# Mutating a helical minibinder against an Agrococcus diphosphokinase

The target was 2-amino-4-hydroxy-6-hydroxymethyldihydropteridine diphosphokinase from Agrococcus, an enzyme of folate biosynthesis. The site was a mostly helical surface with adjoining loops, where a nonpolar patch lay between charged edges.

Target sequence: MLREAEAVLSIGANLGDRAALVRRAIDLLDRAPGIRVTARSGLWESPAWKPDGADGAPDYVNAVAIVRTTLEPLALLHAVHAIEDALGRVRLERFGDRTMDVDVVAYDRVASDDPVLTLPHPRAHERQFVLQPWLELQPDAELPGHGGIAELAEYAHGDVWPYREARA

Starting binder, 63 residues: SLAEDFREFAEERGYDPDELSTEEAKDLMLDYQDEYGDEDIIIYMVAFPILGSWKAVAEWADR

The two are predicted to dock like this:
């Protein structure tokens, strides 16, 4: 039996059909070799975080997915980056614009200071758009080095609210 | 099949699909997506860095 790990992934999109992009990213994770989605949250909406009130970032649609994977952490990181590249590509001439973020929040209880992939994600404990969708799936979960996510959500930054589908 | 169509796409552009580097494969698959709007190429883009070669991706996709 190959070693399996459980990973917590945070998915967000802030341009284009944000809900469709987030849903598509989770579908791609489930279809990828060595990754199986075991739970996915509903969609949430959040304002873009701005450290000093900087302008320009539109609101996000966010979700959390729980996966089982045979991939080591770095290989999982490469897979999520490929999803970001595929779905977040902007055809406009602005360089560096992305419409999709997929972050590895946790990988089992691994703690690592590796700057290529810091585990758990170094800011997840502060982010409502990570914690609220995650709570929906695993209310008793703990973030290694930080404690229970329910308690963390009491102090996390930002507003988050359920995403509402537009009426056709 | 998408595997055959992408192979032909790569060959028309001077690439051997069996010898693509990861960066070459990503760039070609993005170009394929841009030209044809084919969302199914996206899973190949995700699988390639995992499986390591076009041959492995094509065999995996054929299941």
């Amino acid at each position: 039996m190959l070693r399996e790990a459980e990973a917590v992934l945070s998915i967000g999109a802030n341009l284009g059909d944000r809900a469709a992009l987030v849903r598509r990213a989770i579908d791609l994770l489930d279809r990828a070799p060595g990754i199986r989605v075991t739970a996915r949250s509903g969609l949430w909406e959040s304002p873009a975080w701005k450290p000093d009130g900087a302008d320009g970032a539109p609101d996000y649609v966010n979700a959390v997915a729980i996966v089982r994977t045979t991939l080591e952490p770095l290989a999982l990181l490469h897979a999520v980056h490929a999803i970001e590249d595929a779905l977040g590509r902007v055809r406009l001439e602005r360089f560096g614009d992305r419409t999709m973020d997929v972050d590895v929040v946790a990988y089992d209880r691994v703690a690592s200071d590796d700057p290529v992939l810091t585990l758990p994600h170094p800011r997840a404990h502060e982010r409502q758009f990570v914690l609220q969708p995650w709570l929906e799936l695993q209310p008793d979960a703990e973030l290694p080095g930080h404690g229970g996510i329910a308690e963390l959500a009491e102090y996390a930054h930002g507003d988050v609210w359920p995403y509402r589908e537009a009426r056709a | 099949s998408l595997a055959e169509d992408f192979r032909e796409f790569a060959e028309e552009r001077g690439y051997d699909p069996d010898e693509l580097s990861t960066e070459e494969a990503k760039d070609l698959m993005l170009d394929y997506q841009d030209e044809y709007g084919d969302e199914d190429i996206i899973i190949y883009m995700v699988a390639f860095p995992i499986l390591g070669s076009w041959k492995a991706v094509a065999e995996w996709a054929d299941r």

None of these binders was made or assayed, so every structure and every effect on binding is a prediction.

In the starting model, binder helix 3 lay across the patch formed by target L28, P33, L71, A79, I83 and A86, with target R24 and R31 at its border. Helix 2 faced target D85 and R89, and helix 4 reached P33. Each mutant was built on and compared with the template, meaning the best design up to that point.

## The R89 edge and the neighbouring patch

The first mutation was L30Y, at a helix 2 leucine that rested against target R89. The mutant scored above the starting design and became the template. Tyrosine stayed against R89 and added a hydrogen bond to the backbone of target D85, which a leucine side chain cannot make. That bond may have outweighed the loss of binder K26's salt bridge to D85 and of binder I42's contact with target A86.

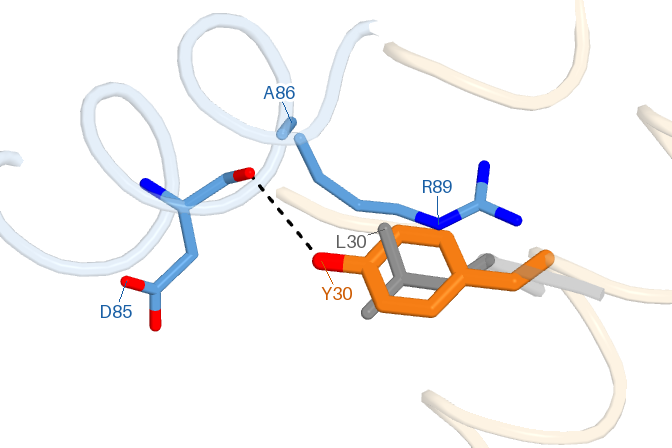
L30Y beside target D85, A86 and R89, with the old side chain in gray, the new one in orange and target residues in blue. Each close-up shows one of several predicted models, with close polar atoms joined by dashes; the description keeps to bonds found in a majority of the models.

Next came Y30F, E39N and I50Y together. Binder Y30 had supplied that backbone hydrogen bond, E39 had paired with target R24, and I50 had sat among target P33, L71 and A79. This was a far poorer predicted binder, and the template stayed. The mutant could not be placed reliably on the target. Removing a hydroxyl, removing a charge and forcing a ring into an isoleucine's space were all plausible causes.

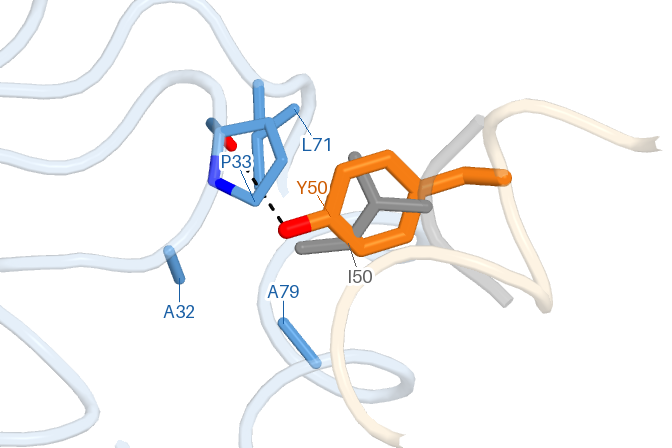
I50Y with target A32, P33, L71 and A79.

Another mutant combined Y30S and E39I, at the same contacts with target D85, R89 and R24, with V46Y, at a valine that touched target I83. The predicted effect was strongly negative, and no dependable binding arrangement emerged. Serine has little of tyrosine's reach, isoleucine cannot form a salt bridge, and tyrosine may have been too large for position 46, but their effects could not be separated.

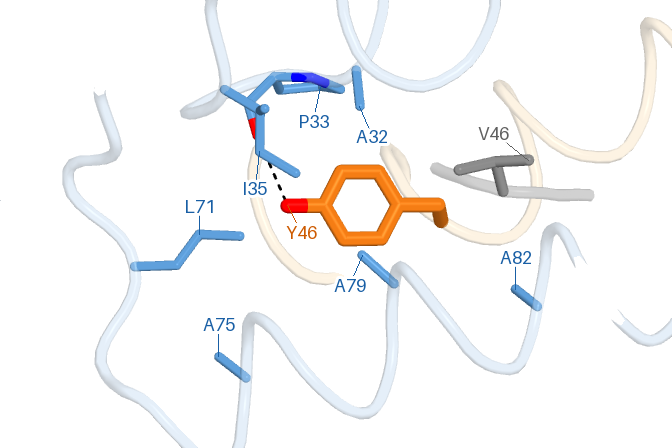
V46Y with surrounding target residues, including P33, L71, A79 and A82.

Y30L, Q33M and W54F were then introduced together. Binder Y30 had hydrogen-bonded to the target D85 backbone and Q33 to target R89, while W54 in helix 4 had no consistent target contact. The mutant was predicted to bind better and became the template.

The restored L30 only grazed target D85 and A86, M33 only grazed A86, and F54 had no regular partner, so the mutated residues' own contacts did not explain the gain. Elsewhere, binder K26 recovered its salt bridge to target D85, I42 returned to target A86, and P49 met target H78. Perhaps the helices settled more favorably as a whole, though no single mutation could be credited.

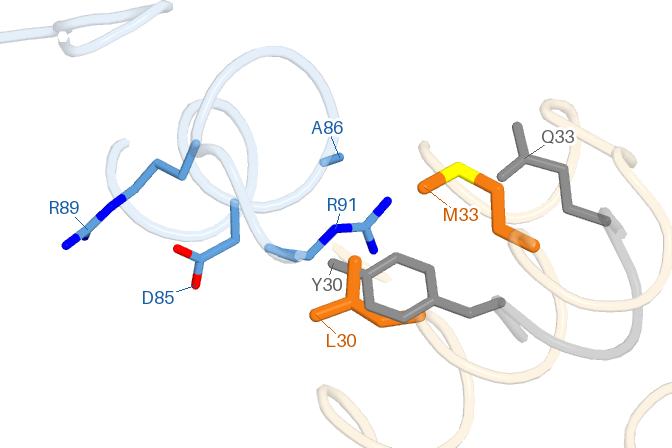
Y30L and Q33M near target D85, A86, R89 and R91.

The following mutant carried L30D, D34E and W60Y. In its template, binder L30 brushed target D85 and A86, D34 had no lasting partner, and W60 lay against target P33. It scored far below the template. This happened even though D30 formed a salt bridge with target R89, and Y60 kept P33 while hydrogen-bonding to the backbone of target R31. Meanwhile, binder K26 ended up near the like-charged R89, and P49 lost target H78. The new polar contacts may not have repaid those changes or the cost of stripping water from a carboxylate.

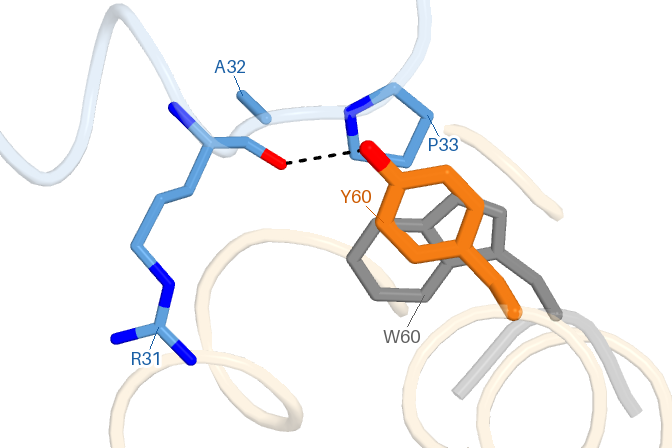
W60Y beside target R31, A32 and P33.

## Around target L28, D85 and A86

K26R, I42V and A47Q altered the lysine paired with target D85, the isoleucine touching target L28 and A86, and the alanine against target P33. The result was expected to be a much weaker binder. All of those partners were retained, and R26 also lay against D85, so the contacts offered no clear explanation. Valine may have filled its space less well, or glutamine may have been too large and polar beside the proline.

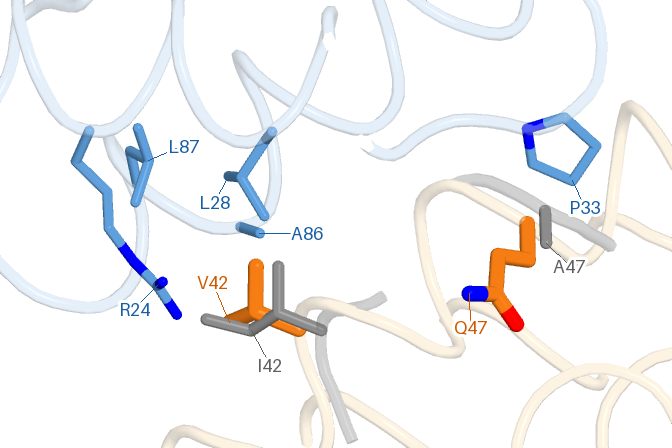
I42V and A47Q with target R24, L28, P33, A86 and L87.

I42M changed only the residue lying between target L28 and A86. Its predicted effect was positive, and it was carried forward in the template. Methionine kept both contacts and extended to target L87, probably because its longer, unbranched chain could reach farther into the nonpolar surface. Nearby packing also increased, with binder K26 and M45 settling against target D85 and binder I43 against L28.

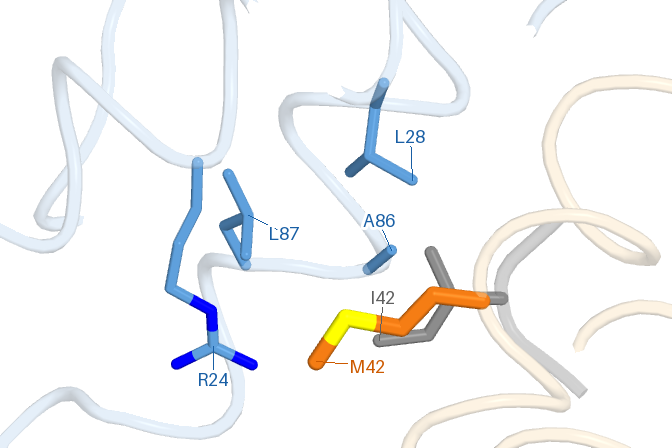
I42M among target R24, L28, A86 and L87.

K26Y replaced the lysine that now both leaned on target D85 and formed a salt bridge with it. The mutant was predicted to bind worse. Tyrosine touched target A82 instead, and contact with a small alanine was apparently a poor exchange for a complementary charge.

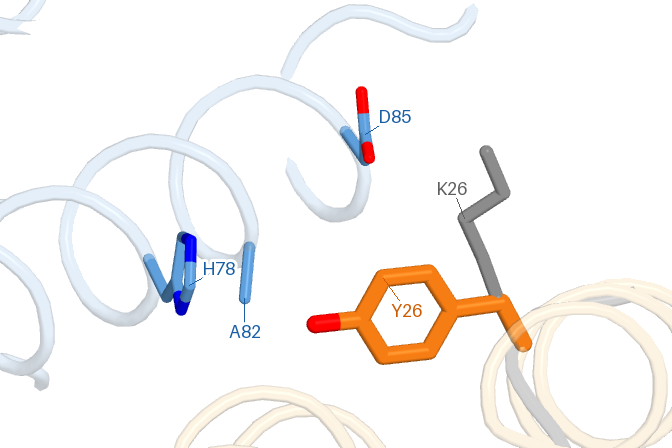
K26Y near target H78, A82 and D85.

## The P33 loop and the surface beside it

L51Y put an aromatic residue in place of a helix 3 leucine that touched target P33. It scored below the template. Tyrosine still met the proline but found no additional partner, suggesting that the ring and hydroxyl added bulk and polarity that this spot could not use.

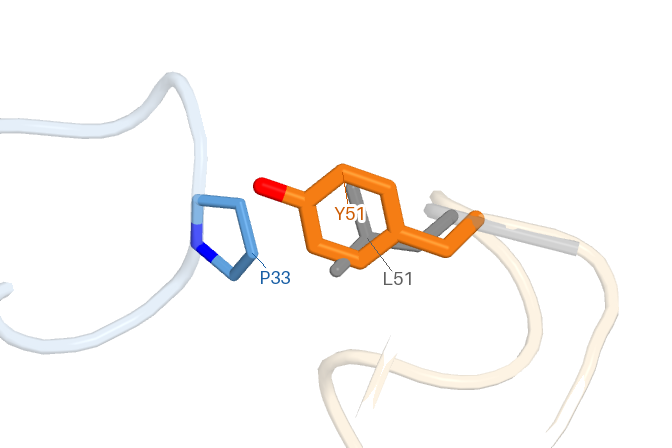
L51Y next to target P33.

M42L, V46N and L51I all fell within helix 3, where M42 had contacted target L28, A86 and L87, V46 had contacted target I83, and L51 had contacted target P33. Predicted binding was far worse, and the model gave no trustworthy placement. Setting asparagine's polar amide against an isoleucine was a likely liability, although the altered shapes at 42 and 51 could also have contributed.

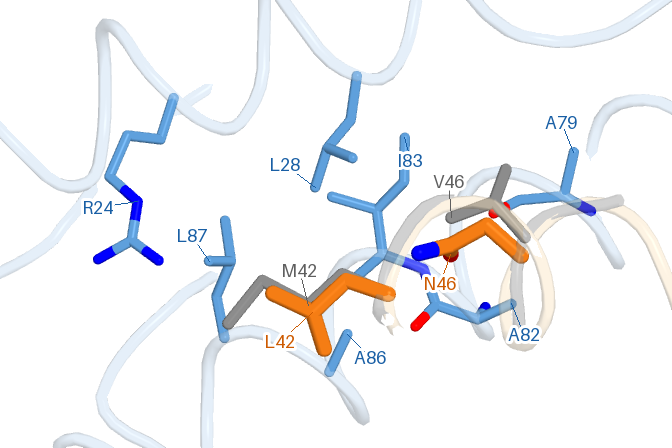
V46N and M42L laid onto the template's pose, with target residues including L28, I83, A86 and L87.

W60I exchanged the helix 4 tryptophan lying on target P33 for a smaller, branched side chain. This made a poorer predicted binder. Isoleucine still reached P33, so the difference probably lay in the quality of the contact, since a broad aromatic face can cover a proline ring more fully.

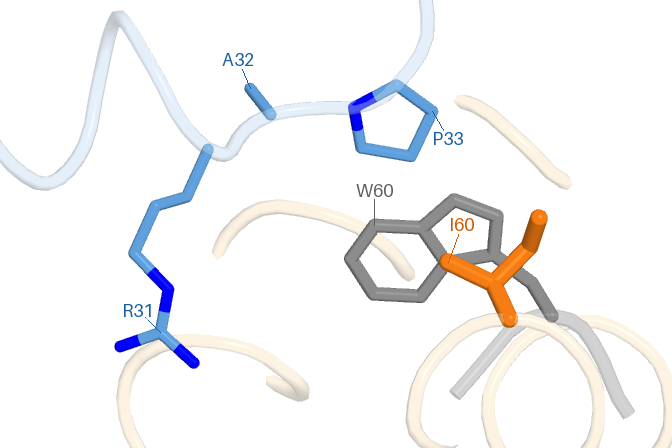
W60I with target R31, A32 and P33.

M33V, I50M and W60P came as a set. In the current template, binder M33 lay along target R89, I50 nestled among target P33, L71 and A79, and W60 covered P33. The predicted effect was large and negative, with the binder's position left uncertain. Proline removed the aromatic surface and may have disturbed helix 4, while valine is also less suited to a helix than methionine. The share due to I50M remained unknown.

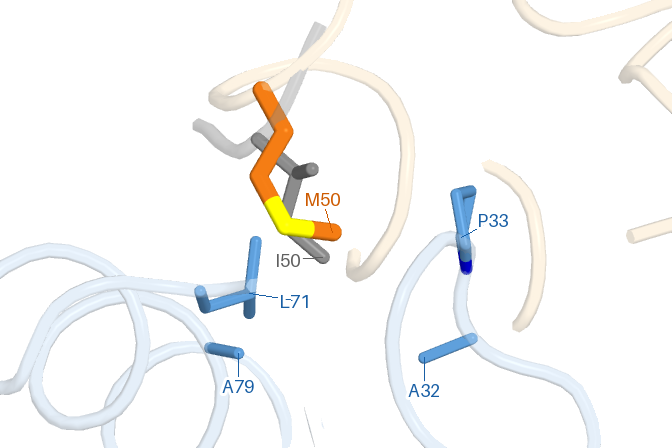
I50M among target A32, P33, L71 and A79.

## The flanking arginines, R24 and R89

The next mutant contained M33I, D34E and L51F. Binder M33 had rested on target R89, D34 had formed a salt bridge with it in this template, and L51 had touched target P33. The mutant was expected to be a weaker binder. I33 shifted to target V90, E34 held no regular contact, and F51 stayed on P33, while binder I50 lost target A79. Letting go of R89 was a plausible cause, and keeping a negative charge at 34 had not been enough to keep the salt bridge.

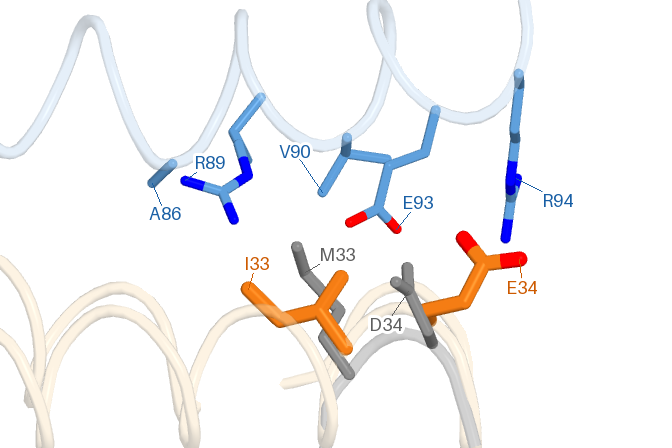
D34E and M33I with target A86, R89, V90, E93 and R94.

E39D shortened the acidic side chain paired with target R24. The mutant scored about level with the template, which kept E39. Aspartate made the same salt bridge, so the flexible arginine could apparently accommodate either length in this setting.

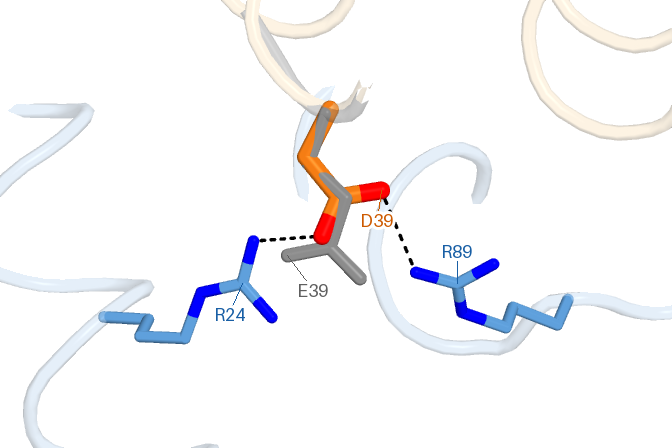
E39D with target R24 and R89.

L30F, E39R and L51W changed the leucine against target R89, the glutamate paired with target R24 and the leucine on target P33. Together they gave a much poorer predicted binder. F30 contacted target R89 and R91, and W51 remained on P33, but R39 now lay against the like-charged R24, and binder M45 lost target D85. Turning attraction into repulsion was the most evident problem, though the larger rings may have shared the blame.

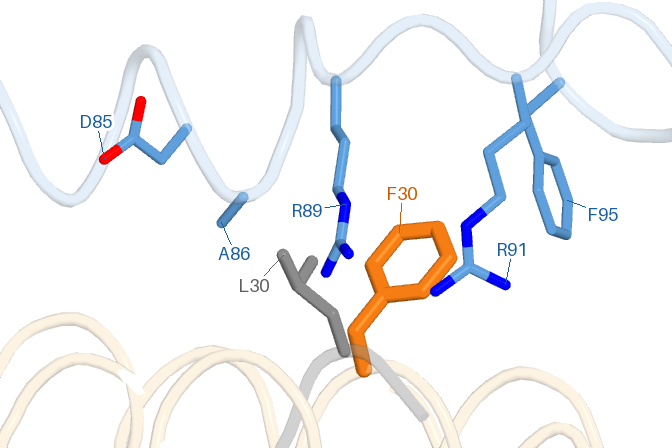
L30F near target D85, A86, R89, R91 and F95.

## Along the central face of binder helix 3

V46I, A47F and I50L were hydrophobic substitutions at the valine facing target I83, the alanine facing target P33 and the isoleucine among target P33, L71 and A79. The mutant scored far below the template and had no well-defined docking position. Since all the side chains remained nonpolar, size and shape probably mattered here, with alanine to phenylalanine the largest change.

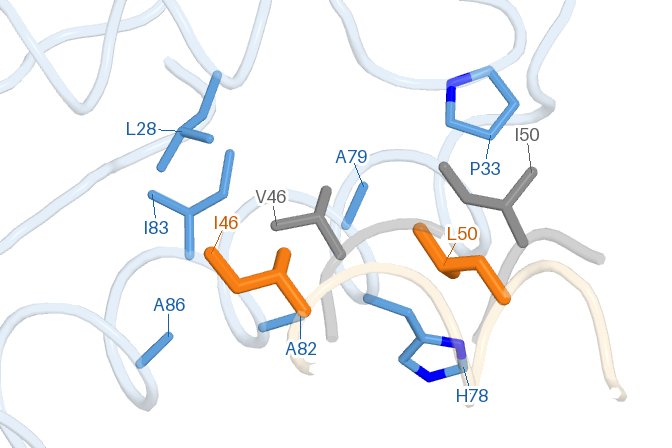
V46I and I50L with target residues including L28, P33, A79 and I83.

D34Q, V46Y and A47N changed the binder's salt-bridge partner for target R89 and its small residues against target I83 and P33. Binding was predicted to be much worse, and the modelled complex was too uncertain to read contacts from. Both mutants containing V46Y had now fared badly, consistent with crowding in the middle of the interface, but each had also given up an acidic residue.

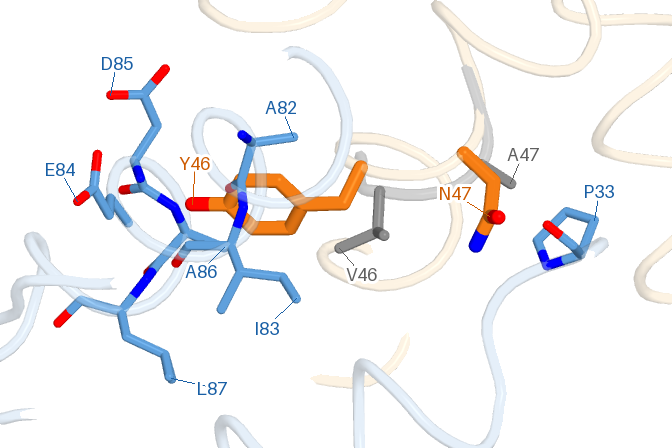
V46Y and A47N laid onto the template's pose, with target residues including P33, A82, I83 and A86.

E39D returned alongside M45L and A47D. Binder E39 had paired with target R24, M45 had lain over target D85 and A86, and A47 had touched target P33. The predicted effect was strongly negative. D47 kept P33 and gained a salt bridge to target R31, but D39 scarcely reached R24, L45 retained only A86, and binder M42 and I43 both lost target L28. E39D had been neutral alone, which pointed to the other mutations or to the combination. The new charge pair may have come at the expense of seating the helix on the nonpolar patch.

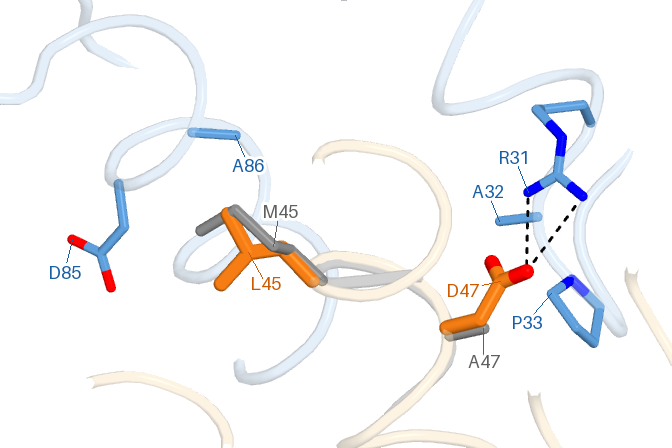
M45L and A47D with target R31, A32, P33, D85 and A86.

M42F placed a ring where methionine had contacted target L28, A86 and L87. Predicted binding was essentially unchanged, and the template kept methionine. Phenylalanine held the same partners and added target V90. The site evidently had room for a larger hydrophobic residue, although the added contact brought no clear benefit.

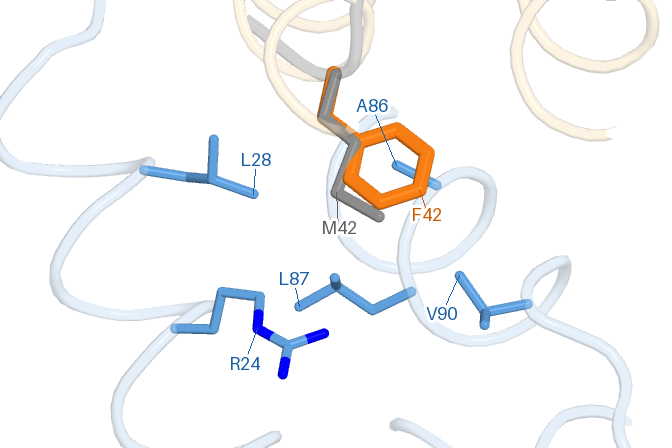
M42F among target R24, L28, A86, L87 and V90.

## The interface as a whole

The best design was the template produced by I42M. It differed from the start by Q33M, I42M and W54F, was predicted to bind far better, and had a confidently modelled interface.

Final sequence: SLAEDFREFAEERGYDPDELSTEEAKDLMLDYMDEYGDEDIMIYMVAFPILGSFKAVAEWADR

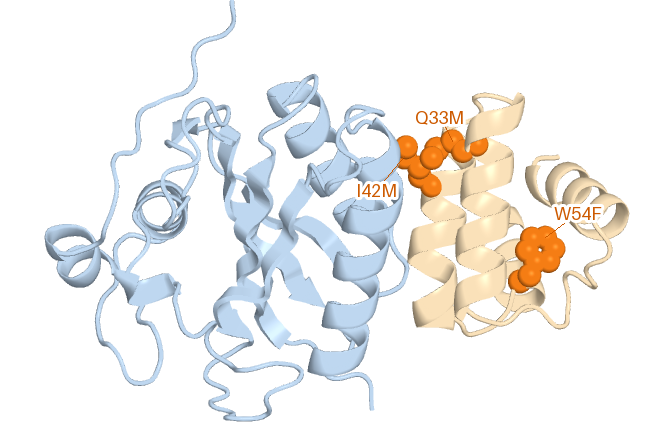
The final complex, with the target in pale blue, the binder in pale orange and side chains that differ from the start as orange spheres.

The predictions favored a closely fitted nonpolar face on binder helix 3. The clearest evidence was at position 42, where methionine or phenylalanine spanned target L28, A86 and L87. Around it, the best design kept I43 against target L28 and R31, M45 over D85 and A86, V46 on I83, P49 on H78, and I50 among P33, L71 and A79. Every mutant that altered binder V46, A47 or I50 scored far lower, arguing for compact nonpolar residues there, although none was changed alone. Around target P33, the models preferred leucine to tyrosine at binder position 51 and tryptophan to isoleucine at 60.

At the edges, the predictions favored complementary charges: binder K26 for target D85, either acid at 39 for target R24, and, less directly, D34 for target R89, with binder L30 and M33 lying along that arginine. Tyrosine at 30 also helped in the starting background, while M33 and F54 were supported only as part of a combined change. The changes to avoid, by these predictions, were a positive charge facing R24, bulky or polar residues in the middle of helix 3, and new salt bridges gained at the cost of existing nonpolar packing.